A phenylalanine on one of the target's helices stands out at this site, touching both the first helix and the first strand of the starting design. The target is ATP synthase subunit delta from Flavobacteriia, possibly just one domain of it, and the binder is a 68-residue minibinder.

Target sequence: MSNARAAHRYAKALLDLAVERNELDRVQQDLNDVKASIRESREFRNLLASPVIKPHQKVQVLKAIFESSLSNTTNMFLALLVDHGREGITAEVIDSFHTGYLKVKGITHATVTSSTPLSAELRNKFTLLVKEMTGNEVELEEKVNAEIIGGFVLRVGDKQIDTSVAGQLHELKQQYKDNLYVADY

Starting binder: MSKIERLADLLLDISKEAYLKNGKPSVSIEIYDPDGKLIMDLEASSGNKNIKDPDEFFEKIKELFKKQ

Backbone model:
Amino acid sequence: MSNARAAHRYAKALLDLAVERNELDRVQQDLNDVKASIRESREFRNLLASPVIKPHQKVQVLKAIFESSLSNTTNMFLALLVDHGREGITAEVIDSFHTGYLKVKGITHATVTSSTPLSAELRNKFTLLVKEMTGNEVELEEKVNAEIIGGFVLRVGDKQIDTSVAGQLHELKQQYKDNLYVADY
Amino acid sequence: MSKIERLADLLLDISKEAYLKNGKPSVSIEIYDPDGKLIMDLEASSGNKNIKDPDEFFEKIKELFKKQ
């Protein structure tokens, strides 16, 4: 079984359990904390990846780290992954769970990529407008990256304005007003 | 004002703020429904041009979008 298929099966099982127990938001929060530990701790990544540390030892370490901070459901699930030899795909399981979480909660995901973080005012305006448009709660992800080629282009869905071409054509139209050549941009 | 026009105005406000802070007005936005389907894709992008009157420029783009 591929890692992606295994991760989906474990995530689905946990999602169904969390829904049944009314713990969906808590389990999602717990998994965010586990993913943060994976991202921030090389020692933790090494523990999850080790072929030589025994399963019961891995479970004891997980318990020492997380028992007081995570729900019993999440702690039991991490132990289950270790017992099944699947602790190496924990990050993939978490990502697959998040996808199911958004679907069950009816959450719209929006990504904004810009050269700068949004001001609080613009973030709030954007979030409220998307909520109004979709009827859904909104999860906003901000990415910082901007690559630009050419003039200025505005595109929203099917509508587009390319001012570099429009400006050049406008100038030509002004020069030859009575001998119209009309191009659709 | 339609919801699409409000989105365009907001995208242009975000683009103007990015330009004023960093000289880089490019912004892209993707909106997904809960099933993960892309339902809206927005972009404002520009080359490395010097925008002489940003307030006037961005307001003109807002007006052009509404007239289309």

That phenylalanine is target F126. Every structure and outcome here is computed, and nothing is measured in a lab. Each step is compared with the parent sequence, the best design so far. Mutations are always in the binder, and target residues are marked as such.

## Step 1: Position 12

Q: L12, in the first helix, rests against target F152 and L154. Is L12->P predicted to weaken or strengthen the association?

A: It is predicted to weaken it greatly, so the parent sequence stays. No reliable binding arrangement emerges. Proline lacks the backbone NH a helix needs, so it probably distorts the helix while also removing a hydrophobic contact.

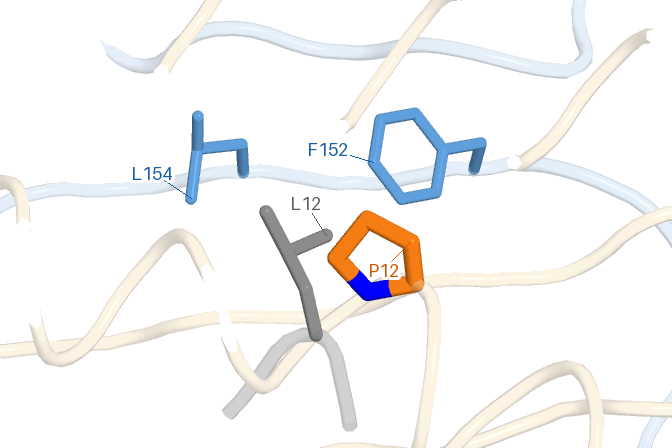
L12->P with target F152 and L154; close-ups show the old side chain in gray, the new one in orange and target residues in blue. Dashes in these pictures mark polar contacts in a single prediction; the text follows the consensus of the predictions, so the two can differ.

## Step 2: Position 43

Q: E43, in the second strand, pairs backbones with target R155 and forms a salt bridge to it. With E43->Q, is the binder expected to become less sticky?

A: No, it is expected to become stickier, and this variant becomes the parent sequence. Q43 keeps the backbone pairing and hydrogen-bonds to target R155. A neutral partner apparently suffices, though the contacts do not explain why it does better.

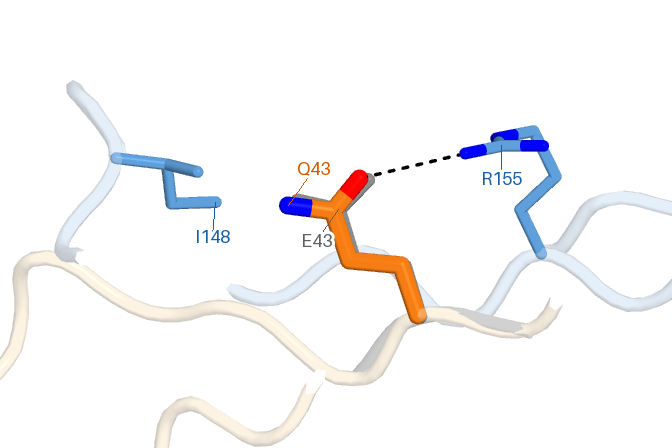
E43->Q with target I148 and R155.

## Step 3: Positions 6 and 12

Q: In the first helix, R6 touches target L129 and forms a salt bridge with target E132, while L12 meets target F152 and L154. Does predicted binding get worse or better with R6->I/L12->E?

A: Much worse, most likely, and the pair is dropped. The binder finds no dependable placement. Isoleucine cannot make the salt bridge, and glutamate brings charge to a hydrophobic patch, so either mutation could be responsible.

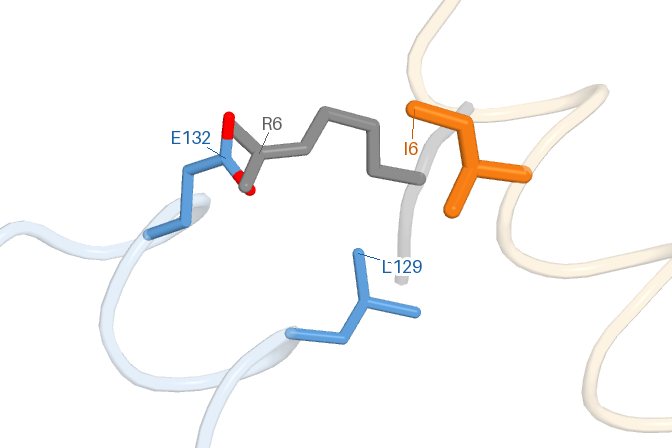
R6->I with target L129 and E132.

## Step 4: Positions 7 and 58

Q: L7, in the first helix, lies against target F126, L129 and M133. F58, in the second, touches target F152. Does L7->F/F58->L weaken or strengthen the modelled association?

A: It weakens it in the model and is not kept. F7 adds target V130 to its neighbors, but L58 has no lasting contact and the binder shifts, taking L12 off target F152. Extra bulk at 7 or the missing ring at 58 may unsettle the fit.

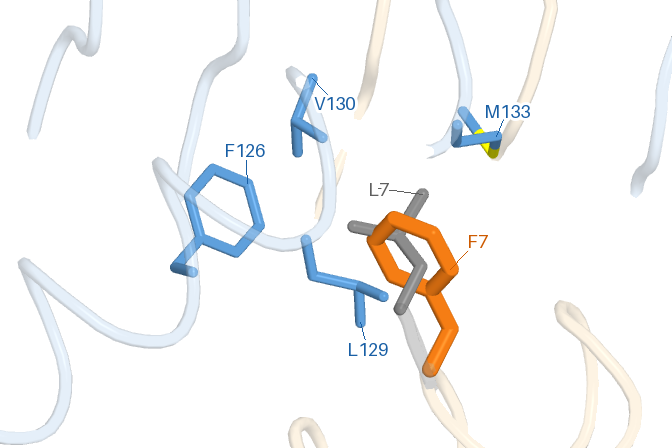
L7->F with target F126, L129, V130 and M133.

## Step 5: Positions 29 and 57

Q: I29, in the first strand, contacts target V112 and F126, and F57, in the second helix, contacts target F152. Is the binder predicted to be less sticky with I29->T/F57->V?

A: Yes, less sticky by prediction, so the parent sequence stands. T29 keeps its neighbors and hydrogen-bonds to the backbone of target T111. V57 meets target Y176 instead, and binder I31 loses target F126. The smaller side chains plausibly bury less hydrophobic surface.

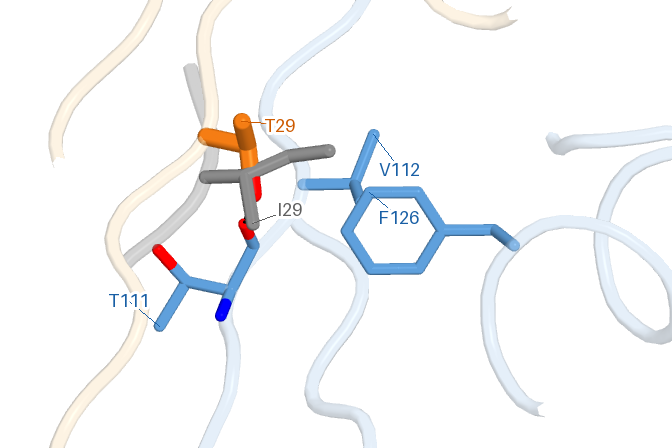
I29->T with target T111, V112 and F126.

## Step 6: Positions 7 and 65

Q: L7 sits against target F126, L129 and M133. F65, in the second helix, covers target L154, V156, K159 and I161. Should computed binding get worse or better with L7->V/F65->V?

A: Worse, most likely, and both are discarded. V7 reaches only target M133, and V65 merely grazes the target. New backbone bonds form along the binder's second strand, but they seem not to repay the lost packing.

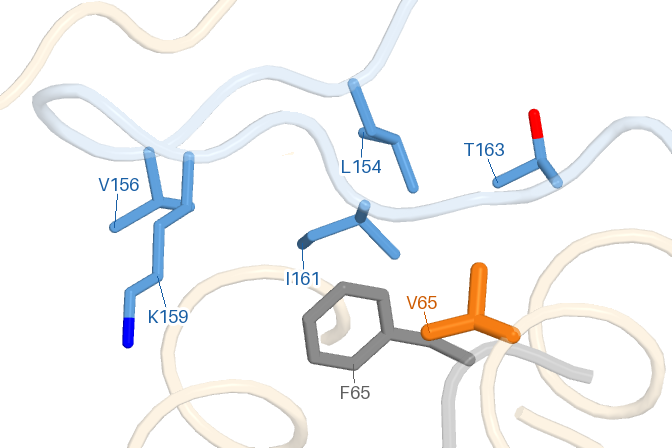
F65->V with target L154, V156, K159, I161 and T163.

## Step 7: Positions 48 and 64

Q: N48, in a loop, brushes target G150, and L64, in the second helix, brushes target I161. Is N48->G/L64->A expected to weaken or strengthen the association?

A: It is expected to do neither, and the parent sequence remains. G48 skims target I148, and A64 still skims target I161. Such marginal contacts probably leave little to lose.

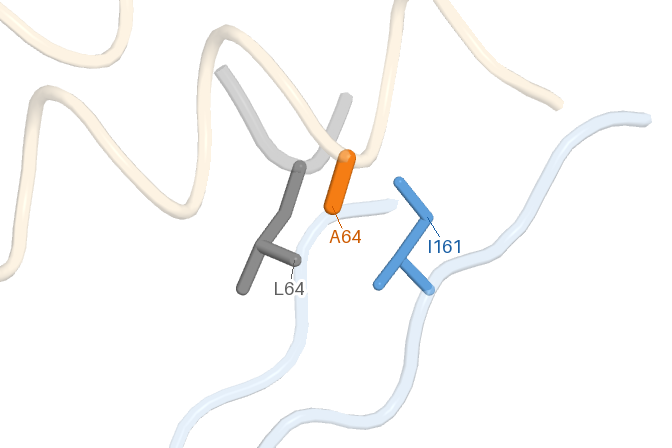
L64->A with target I161.

## Step 8: Positions 15 and 64

Q: S15, in the first helix, only grazes target F152, as L64 does target I161. With S15->F/L64->W, does the modelled binder become less sticky?

A: Yes, it is modelled as less sticky, and the pair is set aside. W64 reaches target Q168, but F15 finds no stable partner. Binder L7 loses target F126, and L12 loses target F152. The added bulk may disturb how the first helix sits.

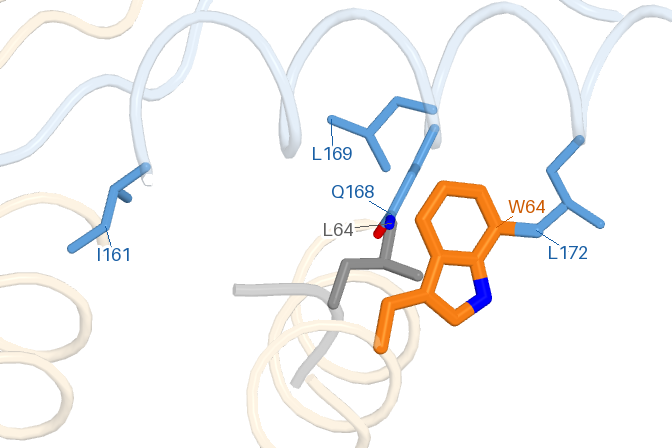
L64->W with target I161, Q168, L169 and L172.

## Step 9: Positions 14 and 24

Q: I14, in the first helix, touches target L118 and L122. K24, in a loop, lies against target S115, bonds to it through the backbone, and forms a salt bridge with target E147. Does predicted binding get worse or better with I14->M/K24->I?

A: Better, most likely, and both join the parent sequence. M14 contacts target L118 and F126. I24 gives up the salt bridge, keeps target S115 and adds target A146. Methionine's flexible reach and isoleucine's nonpolar surface may both help, but their shares cannot be separated.

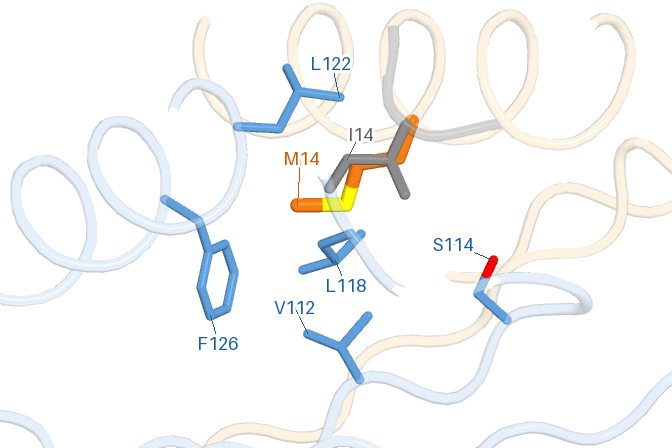
I14->M with target V112, S114, L118, L122 and F126.

## Step 10: Positions 8 and 47

Q: A8, in the first helix, scarcely meets target V156. G47, in a loop, makes backbone hydrogen bonds with target I149 and G151. Does A8->L/G47->V weaken or strengthen the computed association?

A: It weakens the computed association and is not carried forward. L8 gains nothing, while V47 leans on target G151 and F152 without the backbone bonds. Branched valine may prevent the close approach that glycine allows, though L8 could also contribute.

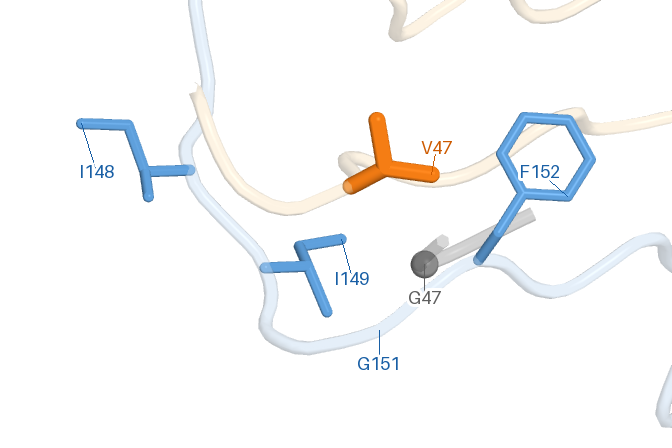
G47->V with target I148, I149, G151 and F152.

## Step 11: Positions 4 and 64

Q: I4, in the first helix, lightly touches target V156, and L64 lightly touches target I161 and T163. Is the binder expected to be less sticky with I4->V/L64->F?

A: No, it is expected to be about equally sticky, so the parent sequence is unchanged. V4 stays marginal, and F64 settles against target I161. With alanine also tolerated, position 64 seems to contribute little.

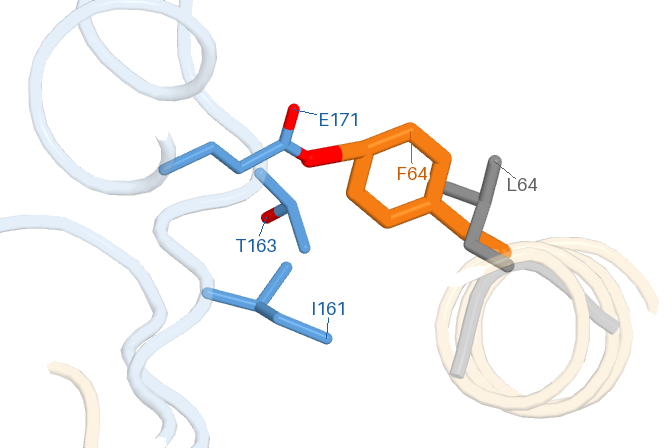
L64->F with target I161, T163 and E171.

## Step 12: Positions 26 and 61

Q: S26, in a loop, hydrogen-bonds to the backbones of target S115 and E147. I61, in the second helix, contacts target F152 and T163. Does modelled binding get worse or better with S26->T/I61->Q?

A: Better, most likely, and this becomes the parent sequence. T26 lies against target I148 and G150, while Q61 has no persistent contact. The binder shifts: L12 leaves target F152, E17 reaches target L118, and F65 reaches target L172. The gain may come from this new seating, which cannot be assigned to either mutation alone.

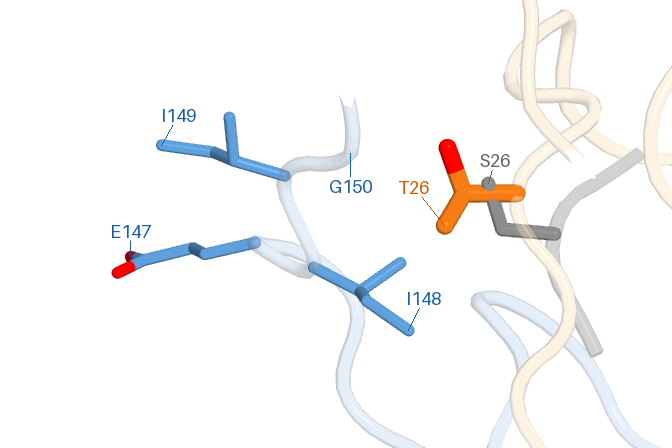
S26->T with target E147, I148, I149 and G150.

## Step 13: Positions 5 and 65

Q: E5, in the first helix, has no regular target partner, while F65 now rests on target L172, Q175 and Y176. Is E5->D/F65->L predicted to weaken or strengthen the association?

A: The prediction is neither, and the pair is not adopted. The binder moves, with D5 forming a salt bridge to target K173 and L65 meeting target L169 and H170. The new contacts may roughly replace the old.

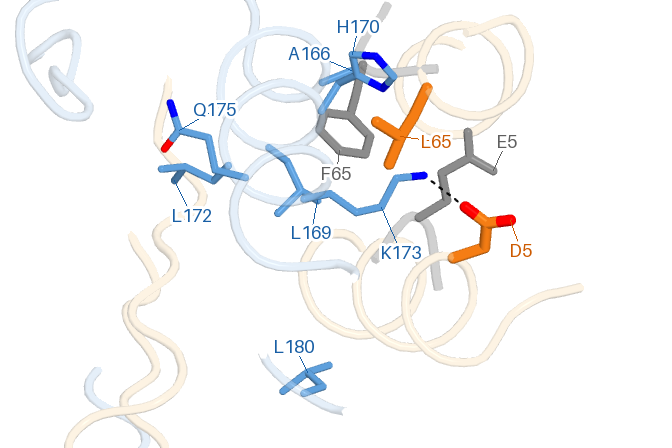
E5->D/F65->L with target residues including L169, H170, L172, K173 and Q175.

## Step 14: Position 4

Q: I4 now lies against target Q168. With I4->E, does the binder become less sticky in the model?

A: Yes, less sticky in the model, so isoleucine stays. E4 sits by target V156, and the binder shifts, separating M14 from target L122 and E17 from target L118. Valine was tolerated in the earlier arrangement, so charge or polarity may be the difficulty.

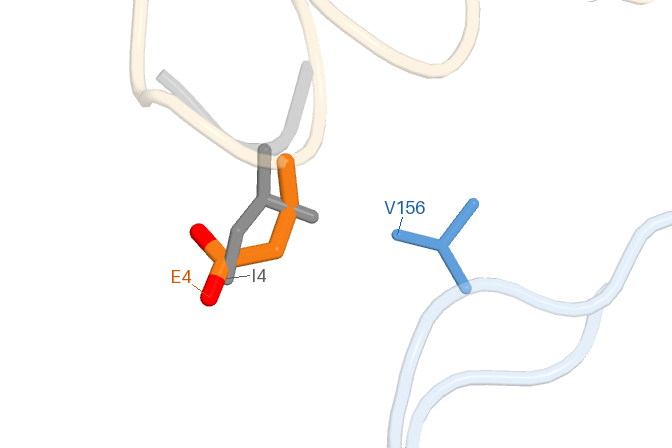
I4->E with target V156, the old binder laid onto the new pose.

## Step 15: Positions 10 and 45

Q: L10, in the first helix, contacts target K125 and F126, and S45, in a loop, contacts target G150. Does expected binding get worse or better with L10->Q/S45->M?

A: Far worse, most likely, and both are rejected. Q10 touches target L129 and hydrogen-bonds to target E132, while M45 meets target I148 and pairs backbones with target V153. The binder slides, and R6 loses its salt bridge. Removing leucine from target F126 is a plausible cause, but M45 may share the blame.

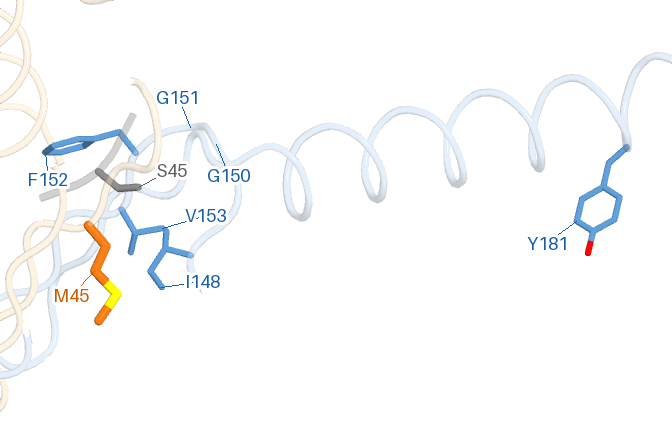
S45->M with target residues including I148, G150, G151, F152 and V153.

## Step 16: Positions 32 and 40

Q: Y32, in the first strand, lies against target H109 and bonds through its backbone to target T108 and H109. M40, in the second strand, touches target L169. Does Y32->Q/M40->F weaken or strengthen the predicted association?

A: It weakens the predicted association, and the parent sequence holds. Q32 retains only the backbone pairing with target H109, and F40 turns to target M133. The binder shifts, pulling F65 off target L172. Losing one ring or accommodating the other could explain this.

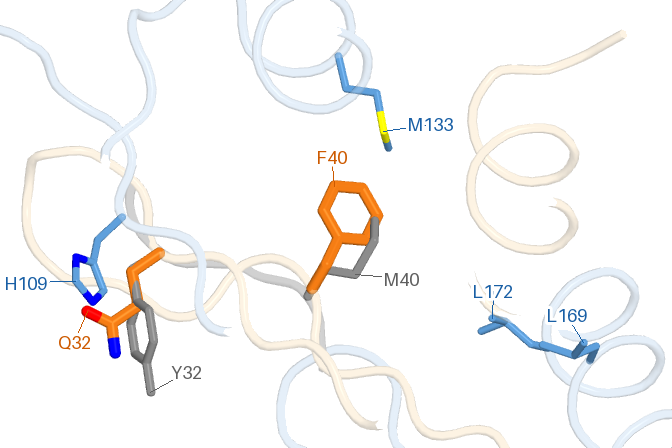
Y32->Q/M40->F with target H109, M133, L169 and L172.

## What the target wants

The best design carries I14->M/K24->I/S26->T/E43->Q/I61->Q. Its interface is modelled with confidence, and it is predicted to bind far better than the starting design.

Final binder: MSKIERLADLLLDMSKEAYLKNGIPTVSIEIYDPDGKLIMDLQASSGNKNIKDPDEFFEKQKELFKKQ

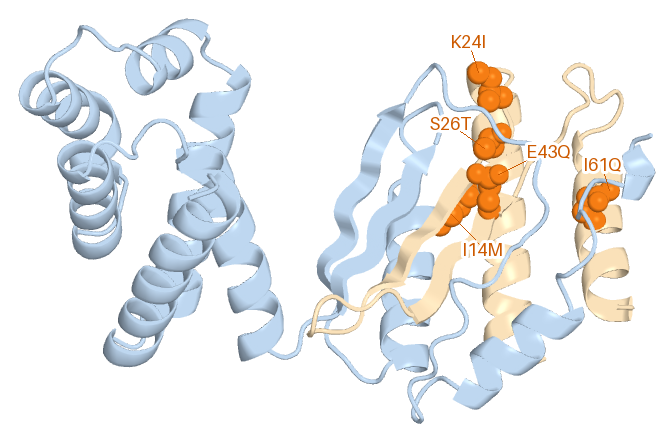
The whole final complex, with the target pale blue, the binder pale orange and side chains that differ from the start as orange spheres.

The predictions favor hydrophobic side chains around target F126, supplied by binder L7, L10, M14, I29 and I31. Binder R6 adds a salt bridge to target E132. Binder S28, E30 and Y32 pair backbones with target T113, T111 and H109, with the Y32 ring resting on that histidine.

Around this center, the favored design places I24 against target S115 and T26 against target I148 and G150. Nonpolar I4, M40, L42 and F65 meet the target helix bearing Q168, L169 and L172. Neutral glutamine is preferred to glutamate at binder position 43, although it has no notable contact in the final model.

The predictions argue against proline at binder position 12 and glutamate at 4. More tentatively, since the evidence comes from paired mutations, they discourage polar residues at 10, 12 and 29, a larger or smaller residue at 7, valine at 47 or 65, and added bulk where contact is marginal.